# Nanobody recognition of a muconolactone isomerase domain

The target was a muconolactone isomerase domain-containing protein from Streptomyces.

Target sequence: METPNTPDSGDEEHAVIAHFRLASDGFGDVDQRERIHEAEQAMEAATEKAGVGEVDGNEFGGGEAVVYAYGPDADALFKVLEPTLRSLPFRPAHILLRRGDSETRVDL

Starting nanobody, numbered sequentially along the chain: QVQLQESGGGLVQAGGSLRLSCAASGSGGFIPRMGWYRQAPGKQREFVAISKILGDEYAGSVKGRFTISRDNAKNTVYLQMNSLEPEDTAVYYCNVVRRGVDYWGQGTQVTVSA

The predicted pose of the binder on its target:
Amino acid sequence: METPNTPDSGDEEHAVIAHFRLASDGFGDVDQRERIHEAEQAMEAATEKAGVGEVDGNEFGGGEAVVYAYGPDADALFKVLEPTLRSLPFRPAHILLRRGDSETRVDL
Amino acid sequence: QVQLQESGGGLVQAGGSLRLSCAASGSGGFIPRMGWYRQAPGKQREFVAISKILGDEYAGSVKGRFTISRDNAKNTVYLQMNSLEPEDTAVYYCNVVRRGVDYWGQGTQVTVSA
């Protein structure tokens, strides 16, 4: 049995990258940022419990918010994150699923 | 574990241009923040530029002269340096921040002669 030489948890790491248009410009208002942060905390807990990956962080700017997470399987990761991501009220919104060199888009 | 490899440094006359590249490997995936720092002899390492999902940021001393860009499919970040000045002489380091961890390349020397 041949194992990879690298100590990584998986051969290919996938990502879920969620984009939301906020109702206000710039960095968003306090309520919008708090809602995103609360969602991140819920998603961190869910991904840890399910063992599907981890939430890394977020960005705000230009009237947009982005949340991103990683794991060995973007489909398994998204399945765990999807309820929280769809519960956020900010639109338009979309999710990018990254699997190595490929990327697929899911509109919310 | 992310590993970073810089290239593109060298000797150039003032007013000239160079393009630096930094390829990230070992992540296997998306890297949200990639950037450049530099360190001149006898000085502290200083921020130059960073590429983020929602936009790029620059140090004031390079804004308008340097342009950061990236190719996400290759996990590679570039720094186009125009109108170079002797004060830009430094070792330029690639930086990636991922999962709260900073990763650094070995650096590439840029020397700008008068």
């Amino acid at each position: 049995m041949e194992t990879p030489n690298t100590p990584d948890s998986g051969d290919e790491e996938h990502a879920v990258i969620a984009h939301f248009r906020l109702a206000s410009d710039g960095f968003g208002d306090v309520d919008q940022r708090e809602r995103i942060h609360e969602a991140e905390q819920a998603m961190e807990a869910a991904t840890e419990k399910a063992g599907v990956g981890e939430v890394d962080g977020n960005e705000f700017g230009g009237g947009e918010a982005v949340v991103y997470a990683y794991g060995p399987d973007a489909d398994a990761l998204f399945k765990v994150l999807e309820p929280t991501l769809r519960s956020l009220p900010f639109r338009p919104a979309h999710i990018l699923l990254r699997r190595g060199d490929s990327e697929t888009r899911v509109d919310l | 574990q992310v590993q970073l490899q810089e290239s593109g440094g060298g000797l150039v006359q003032a007013g000239g241009s160079l393009r630096l590249s930094c390829a990230a490997s070992g992540s296997g995936g998306f890297i949200p923040r990639m950037g450049w720092y530099r360190q001149a002899p006898g000085k502290q390492r200083e921020f130059v530029a960073i590429s983020k999902i929602l936009g790029d940021e620059y140090a004031g001393s390079v804004k308008g002269r340097f342009t950061i860009s990236r190719d996400n499919a290759k996990n590679t970040v570039y720094l186009q340096m125009n109108s170079l000045e002797p004060e830009d002489t430094a070792v330029y380091y690639c930086n990636v921040v991922r999962r709260g961890v900073d990763y650094w390349g070995q650096g590439t020397q840029v020397t700008v002669s008068a």

All structures and changes in binding described here were predicted by computation, and none was measured.

## Trial 1: R99→L

Replacing R99 with leucine in the binder's CDR3 made predicted binding much weaker. The arginine had formed salt bridges with target E13 and E54, lain against Y70 and hydrogen-bonded through its backbone to D56. The variant could not be placed reliably on the target. Leucine cannot pair with acids, and in this background probably nothing made up for the lost charge.

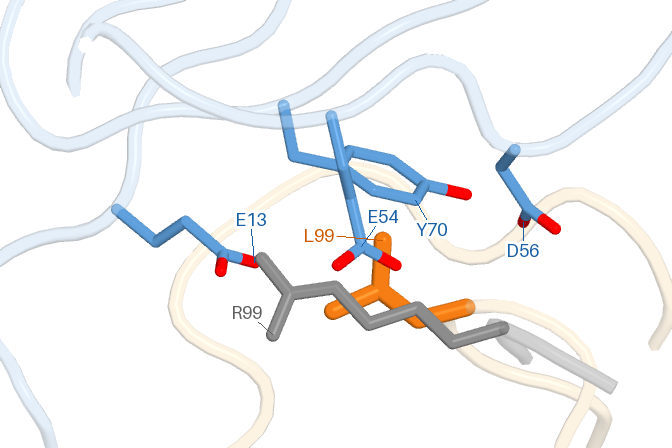
R99→L laid onto the earlier pose near target E13, E54, D56 and Y70, with the old side chain gray, the new one orange and target residues blue. Dashes in these pictures mark polar contacts in a single prediction; the discussion ignores those that don't recur across predictions.

## Trial 2: R33→A, K52→R, I53→K

Together, R33→A in CDR1 and K52→R and I53→K in CDR2 were computed to be highly unfavorable. Binder R33 had hydrogen-bonded to target Y68, K52 had only grazed E59, and I53 had rested against E59, V66 and Y68. No dependable binding arrangement emerged. Losing the hydrogen bond and putting a charge on a largely nonpolar patch are both plausible causes, but they were not separated.

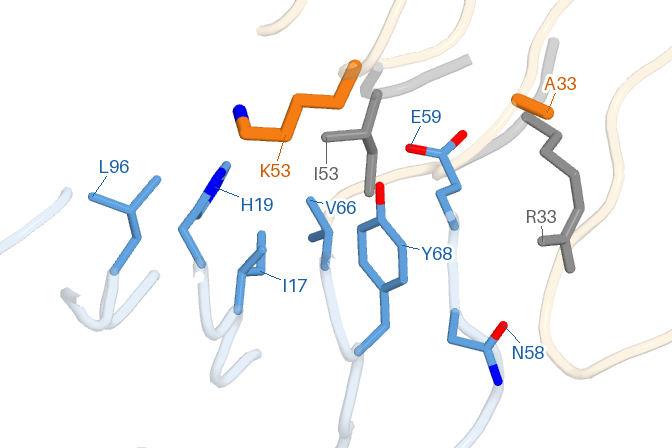
I53→K and R33→A, with target residues including E59, V66 and Y68.

## Trial 3: I53→F

With I53→F alone in CDR2, predicted binding was far weaker. The ring kept isoleucine's contacts with target V66 and Y68, preserved the backbone hydrogen bond to E59, and reached I17, H19 and L96. However, packing against E59 disappeared, binder L54 left target G61, and binder R99 left Y70. Although binder F30 and P32 gained contacts, the bulkier ring may have disturbed the surrounding fit.

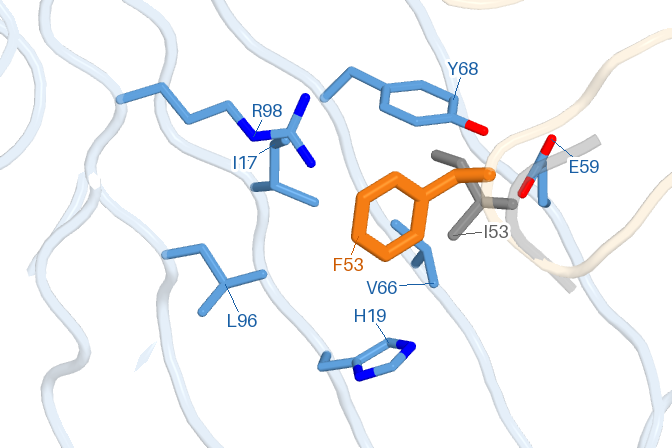
I53→F among target I17, H19, E59, V66, Y68 and L96.

## Trial 4: V97→R

The CDR3 replacement V97→R was computed to be favorable, and the variant became the current lead. Neither side chain touched the target persistently, so the contacts do not explain the gain. Added positive charge near an acidic surface is one possibility.

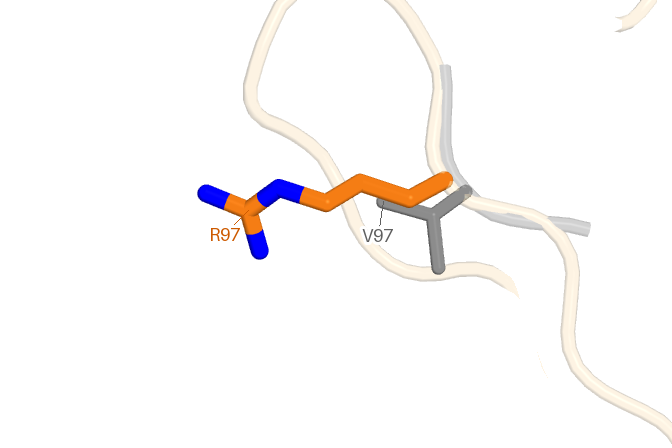
V97→R, with no target residue close enough to be drawn.

## Trial 5: F30→Y

Predicted binding was weaker after F30→Y in CDR1. Phenylalanine had nestled among target A15, I17, Y70 and R98, whereas tyrosine retained only I17 and R98. In this background, accommodating the extra hydroxyl may have shifted the ring away from part of its site.

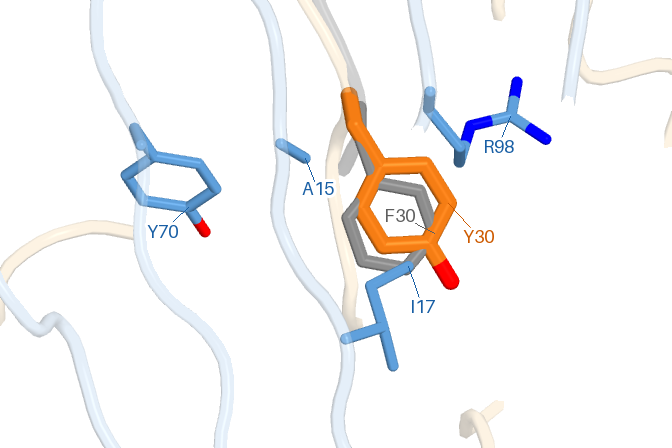
F30→Y beside target A15, I17, Y70 and R98.

## Trial 6: G29→L, R99→L, G100→R

Combining G29→L in CDR1 with R99→L and G100→R in CDR3 gave stronger predicted binding, and all three were carried forward in the current lead. Binder L29, like the glycine before it, only brushed target E13. L99 gave up arginine's salt bridges but lay against E54, D56 and Y70, keeping the backbone hydrogen bond to D56. Where G100 had scarcely reached D56, R100 formed a salt bridge with E44 on a target helix.

Elsewhere, binder R33 gained a salt bridge with target D56 and packing against Y68, while the F30 backbone bonded to E13. R99→L had been very unfavorable alone, so the arginines now at 97 and 100 may have offset its lost charge. No single replacement can be credited.

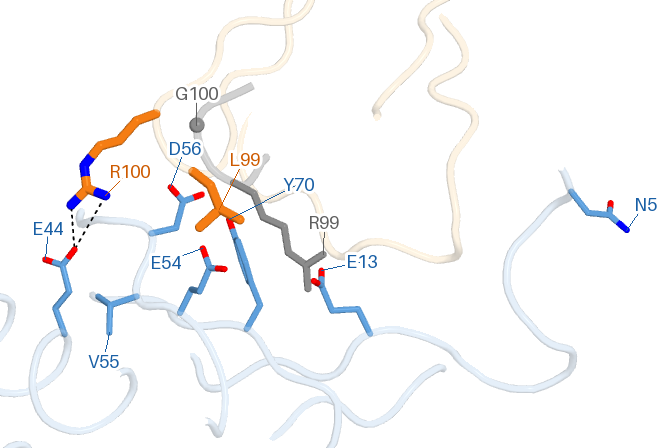
R99→L and G100→R near target E13, E44, E54, D56 and Y70.

## Trial 7: G28→S

G28→S in CDR1 was computed to be neutral and was not kept. Serine preserved the hydrogen bond between the binder's backbone and that of target E13, and added contact with E12. The extra touch on this target loop apparently contributed little.

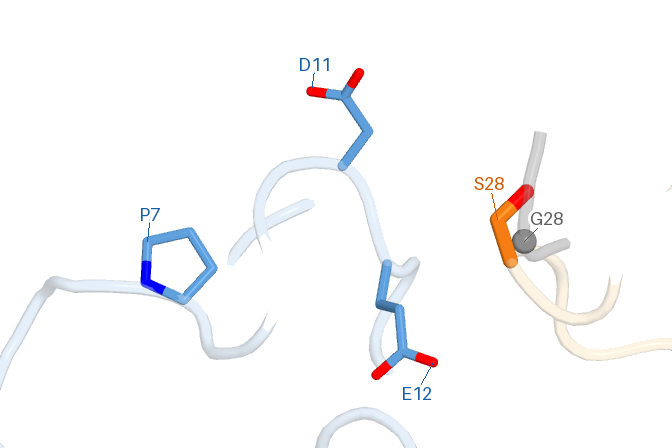
G28→S near target P7, D11 and E12.

## Trial 8: R98→A

Shortening the binder's CDR3 residue R98 to alanine left predicted binding much weaker. Arginine had paired with target E13 and leaned against Y70. Alanine made only a glancing contact with D56, and the nanobody adopted a different orientation. The long, charged side chain therefore seems to have helped hold the binder in position.

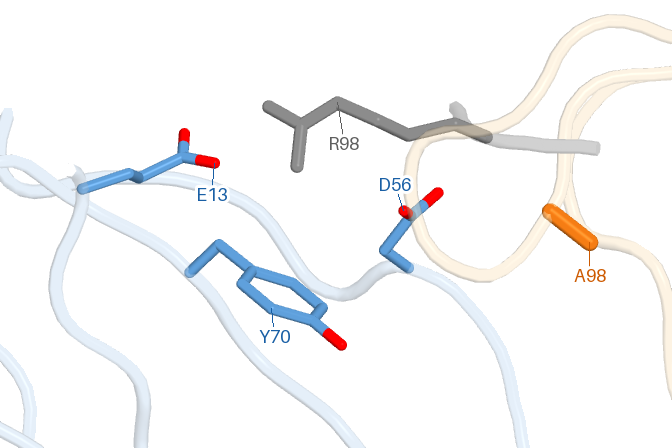
Binder R98→A with target E13, D56 and Y70.

## Trial 9: G28→I, P32→M, L99→H

The set of G28→I and P32→M in CDR1 and L99→H in CDR3 was computed to be strongly unfavorable. Binder I28 lost the backbone hydrogen bond to target E13, while M32 added I17 to proline's contacts with Y68 and Y70. H99 hydrogen-bonded to E54 but no longer packed against D56 or Y70. The binder also shifted, separating its F30 from target I17 and its R100 from E44. The damage cannot be assigned to any one replacement.

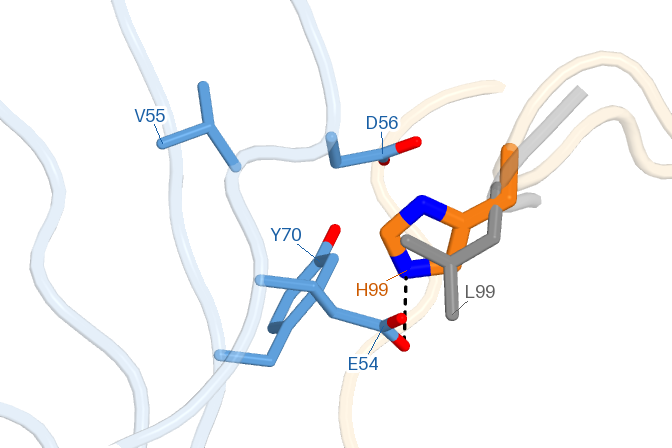
L99→H beside target E54, V55, D56 and Y70.

## Trial 10: R33→Y

Predicted binding became far weaker with R33→Y in CDR1. Arginine had supplied a salt bridge to target D56, along with hydrogen bonding and packing to Y68. Tyrosine exchanged these for a hydrogen bond to the N58 backbone. New contacts elsewhere, including a salt bridge from binder R100 to target E40, did not compensate. The site probably suits a flexible cation that can engage the acid and the ring together.

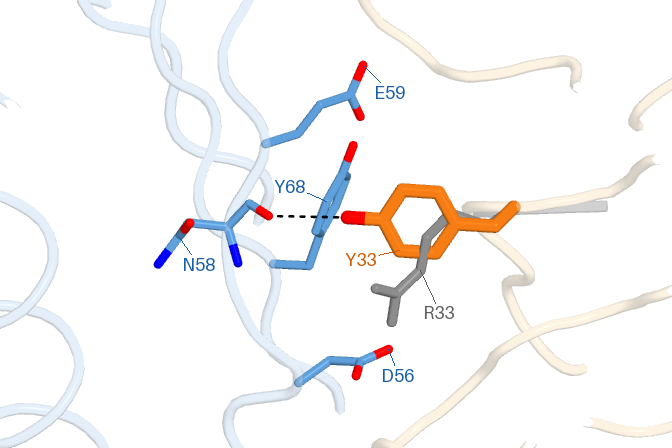
R33→Y near target D56, N58, E59 and Y68.

## Trial 11: P32→V

P32→V in CDR1 led to stronger predicted binding and joined the current lead. Valine lay against target Y68 and Y70, just as proline had, and binder I53 now reached target I17. A small branched side chain with a less constrained backbone may have let the loops settle more closely onto the target's strands.

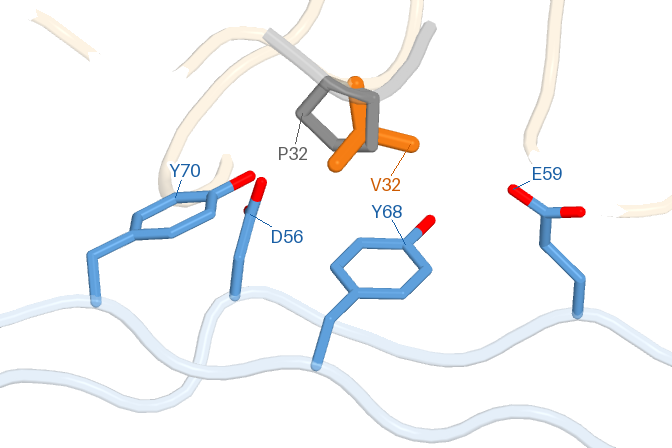
P32→V with target D56, E59, Y68 and Y70.

## Trial 12: L54→T

The CDR2 replacement L54→T was computed to be very unfavorable. Leucine had spanned target E59, F60, G61, E64 and V66, with its backbone hydrogen-bonded to E59. The threonine variant had no trustworthy placement. Being shorter and more polar, threonine probably could not cover the same surface.

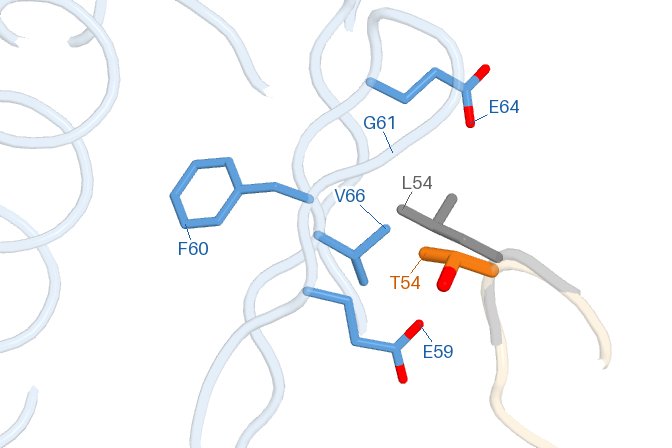
L54→T laid onto the earlier pose near target E59, F60, G61, E64 and V66.

## Trial 13: L54→R

With L54→R at the same CDR2 position, predicted binding was much weaker. Again the complex could not be modelled with confidence. Although target E59 and E64 are acidic, leucine had used them as packing surfaces, and this site appears to depend more on nonpolar fit than on opposite charges.

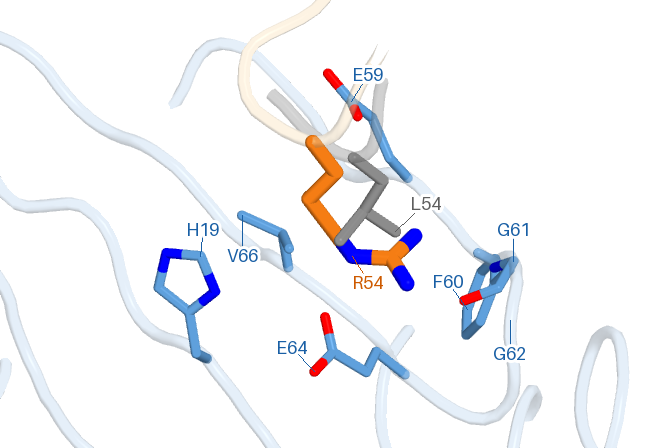
L54→R laid onto the earlier pose near target H19, E59, F60, E64 and V66.

## Trial 14: L99→Q

Exchanging L99 for glutamine in CDR3 was computed to be highly unfavorable. Glutamine hydrogen-bonded to target E54 and kept the backbone bond to D56, but lost leucine's packing against D56 and Y70. This echoed histidine in trial 9, now without accompanying replacements. A neutral hydrogen bond to E54 seems a poor substitute for either nonpolar packing or the original arginine's salt bridges.

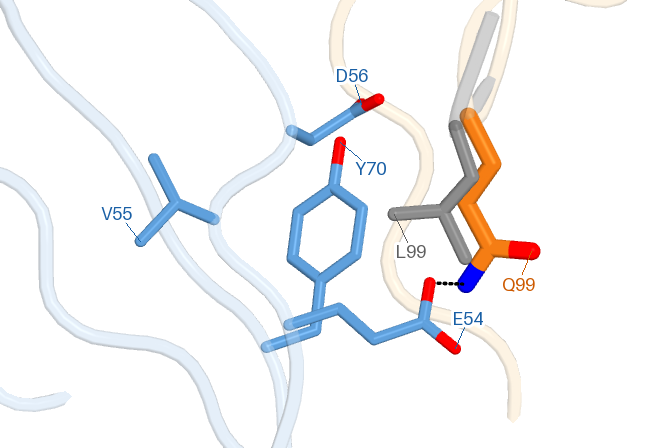
L99→Q beside target E54, V55, D56 and Y70.

## Trial 15: F30→Y, R97→H, L99→V

Predicted binding was essentially unchanged by F30→Y in CDR1 together with R97→H and L99→V in CDR3, and the current lead was retained. Unlike in trial 5, binder Y30 kept all of phenylalanine's contacts. H97, like R97, only skimmed target D56. V99 held on to D56 but lost E54 and Y70, while binder R33 made further contact with D56 and L54 reached A65. Gains and losses may have cancelled, so none of the replacements was shown to be neutral alone.

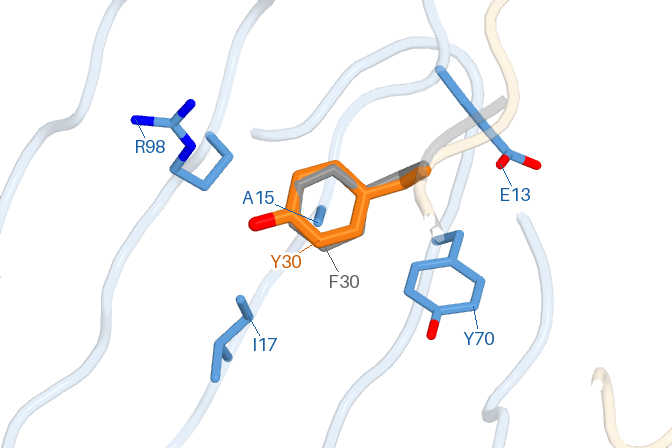
F30→Y among target E13, A15, I17, Y70 and R98.

## Trial 16: L54→G

Removing the CDR2 side chain through L54→G made predicted binding far weaker. No credible placement was found. Glycine could in principle still make the backbone hydrogen bond to target E59, which suggests that leucine's packing against F60, G61, E64 and V66 was the decisive loss.

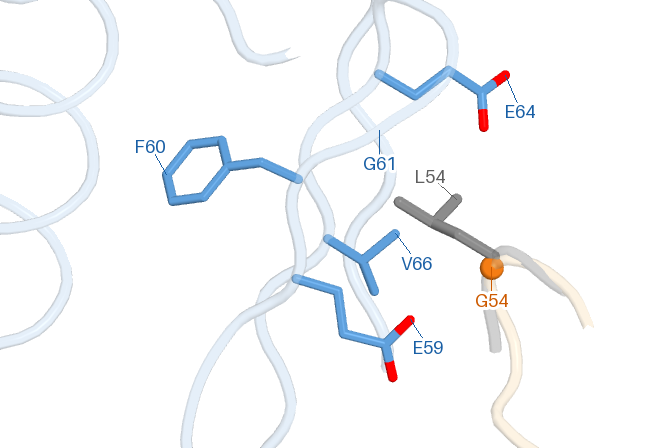
L54→G laid onto the earlier pose near target E59, F60, G61, E64 and V66.

## The resulting design

The best design came from trial 11 and carried G29→L, P32→V, V97→R, R99→L and G100→R. Its interface was modelled with confidence, and its predicted binding was much stronger than that of the starting nanobody.

Final sequence: QVQLQESGGGLVQAGGSLRLSCAASGSGLFIVRMGWYRQAPGKQREFVAISKILGDEYAGSVKGRFTISRDNAKNTVYLQMNSLEPEDTAVYYCNVRRLRVDYWGQGTQVTVSA

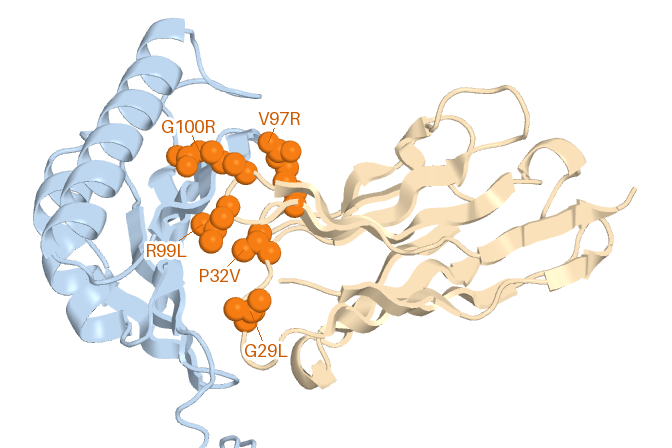
The whole final complex, with the target pale blue, the binder pale orange and side chains that differ from the start as orange spheres.

## What the target asks of a binder

The predictions favor closely fitted nonpolar side chains over the target's strands. Binder F30 covered target A15, I17, Y70 and R98, the compact V32 met Y68 and Y70, and I53 met I17, V66 and Y68. Leucine at 54 was especially demanding, since smaller, polar and charged substitutes were all very unfavorable.

They also favor arginines facing the surrounding acids: binder R33 with target D56, binder R98 with E13, and binder R100 with E44, although the last was never tested alone. Arginine at 97 helped without a clear contact. Leucine suited position 99 in the company of L29, R97 and R100, but not in the starting design. Backbone hydrogen bonds to target E13, D56 and E59 completed the modelled interface, with glycine or serine at 28 preserving the bond to E13.

The predictions argue against phenylalanine at 53, glutamine at 99, and giving up the arginine at 33 or 98, while tyrosine at 30 depended on its background. Added contacts were no guarantee of stronger predicted binding, particularly when they came at the expense of established packing or salt bridges.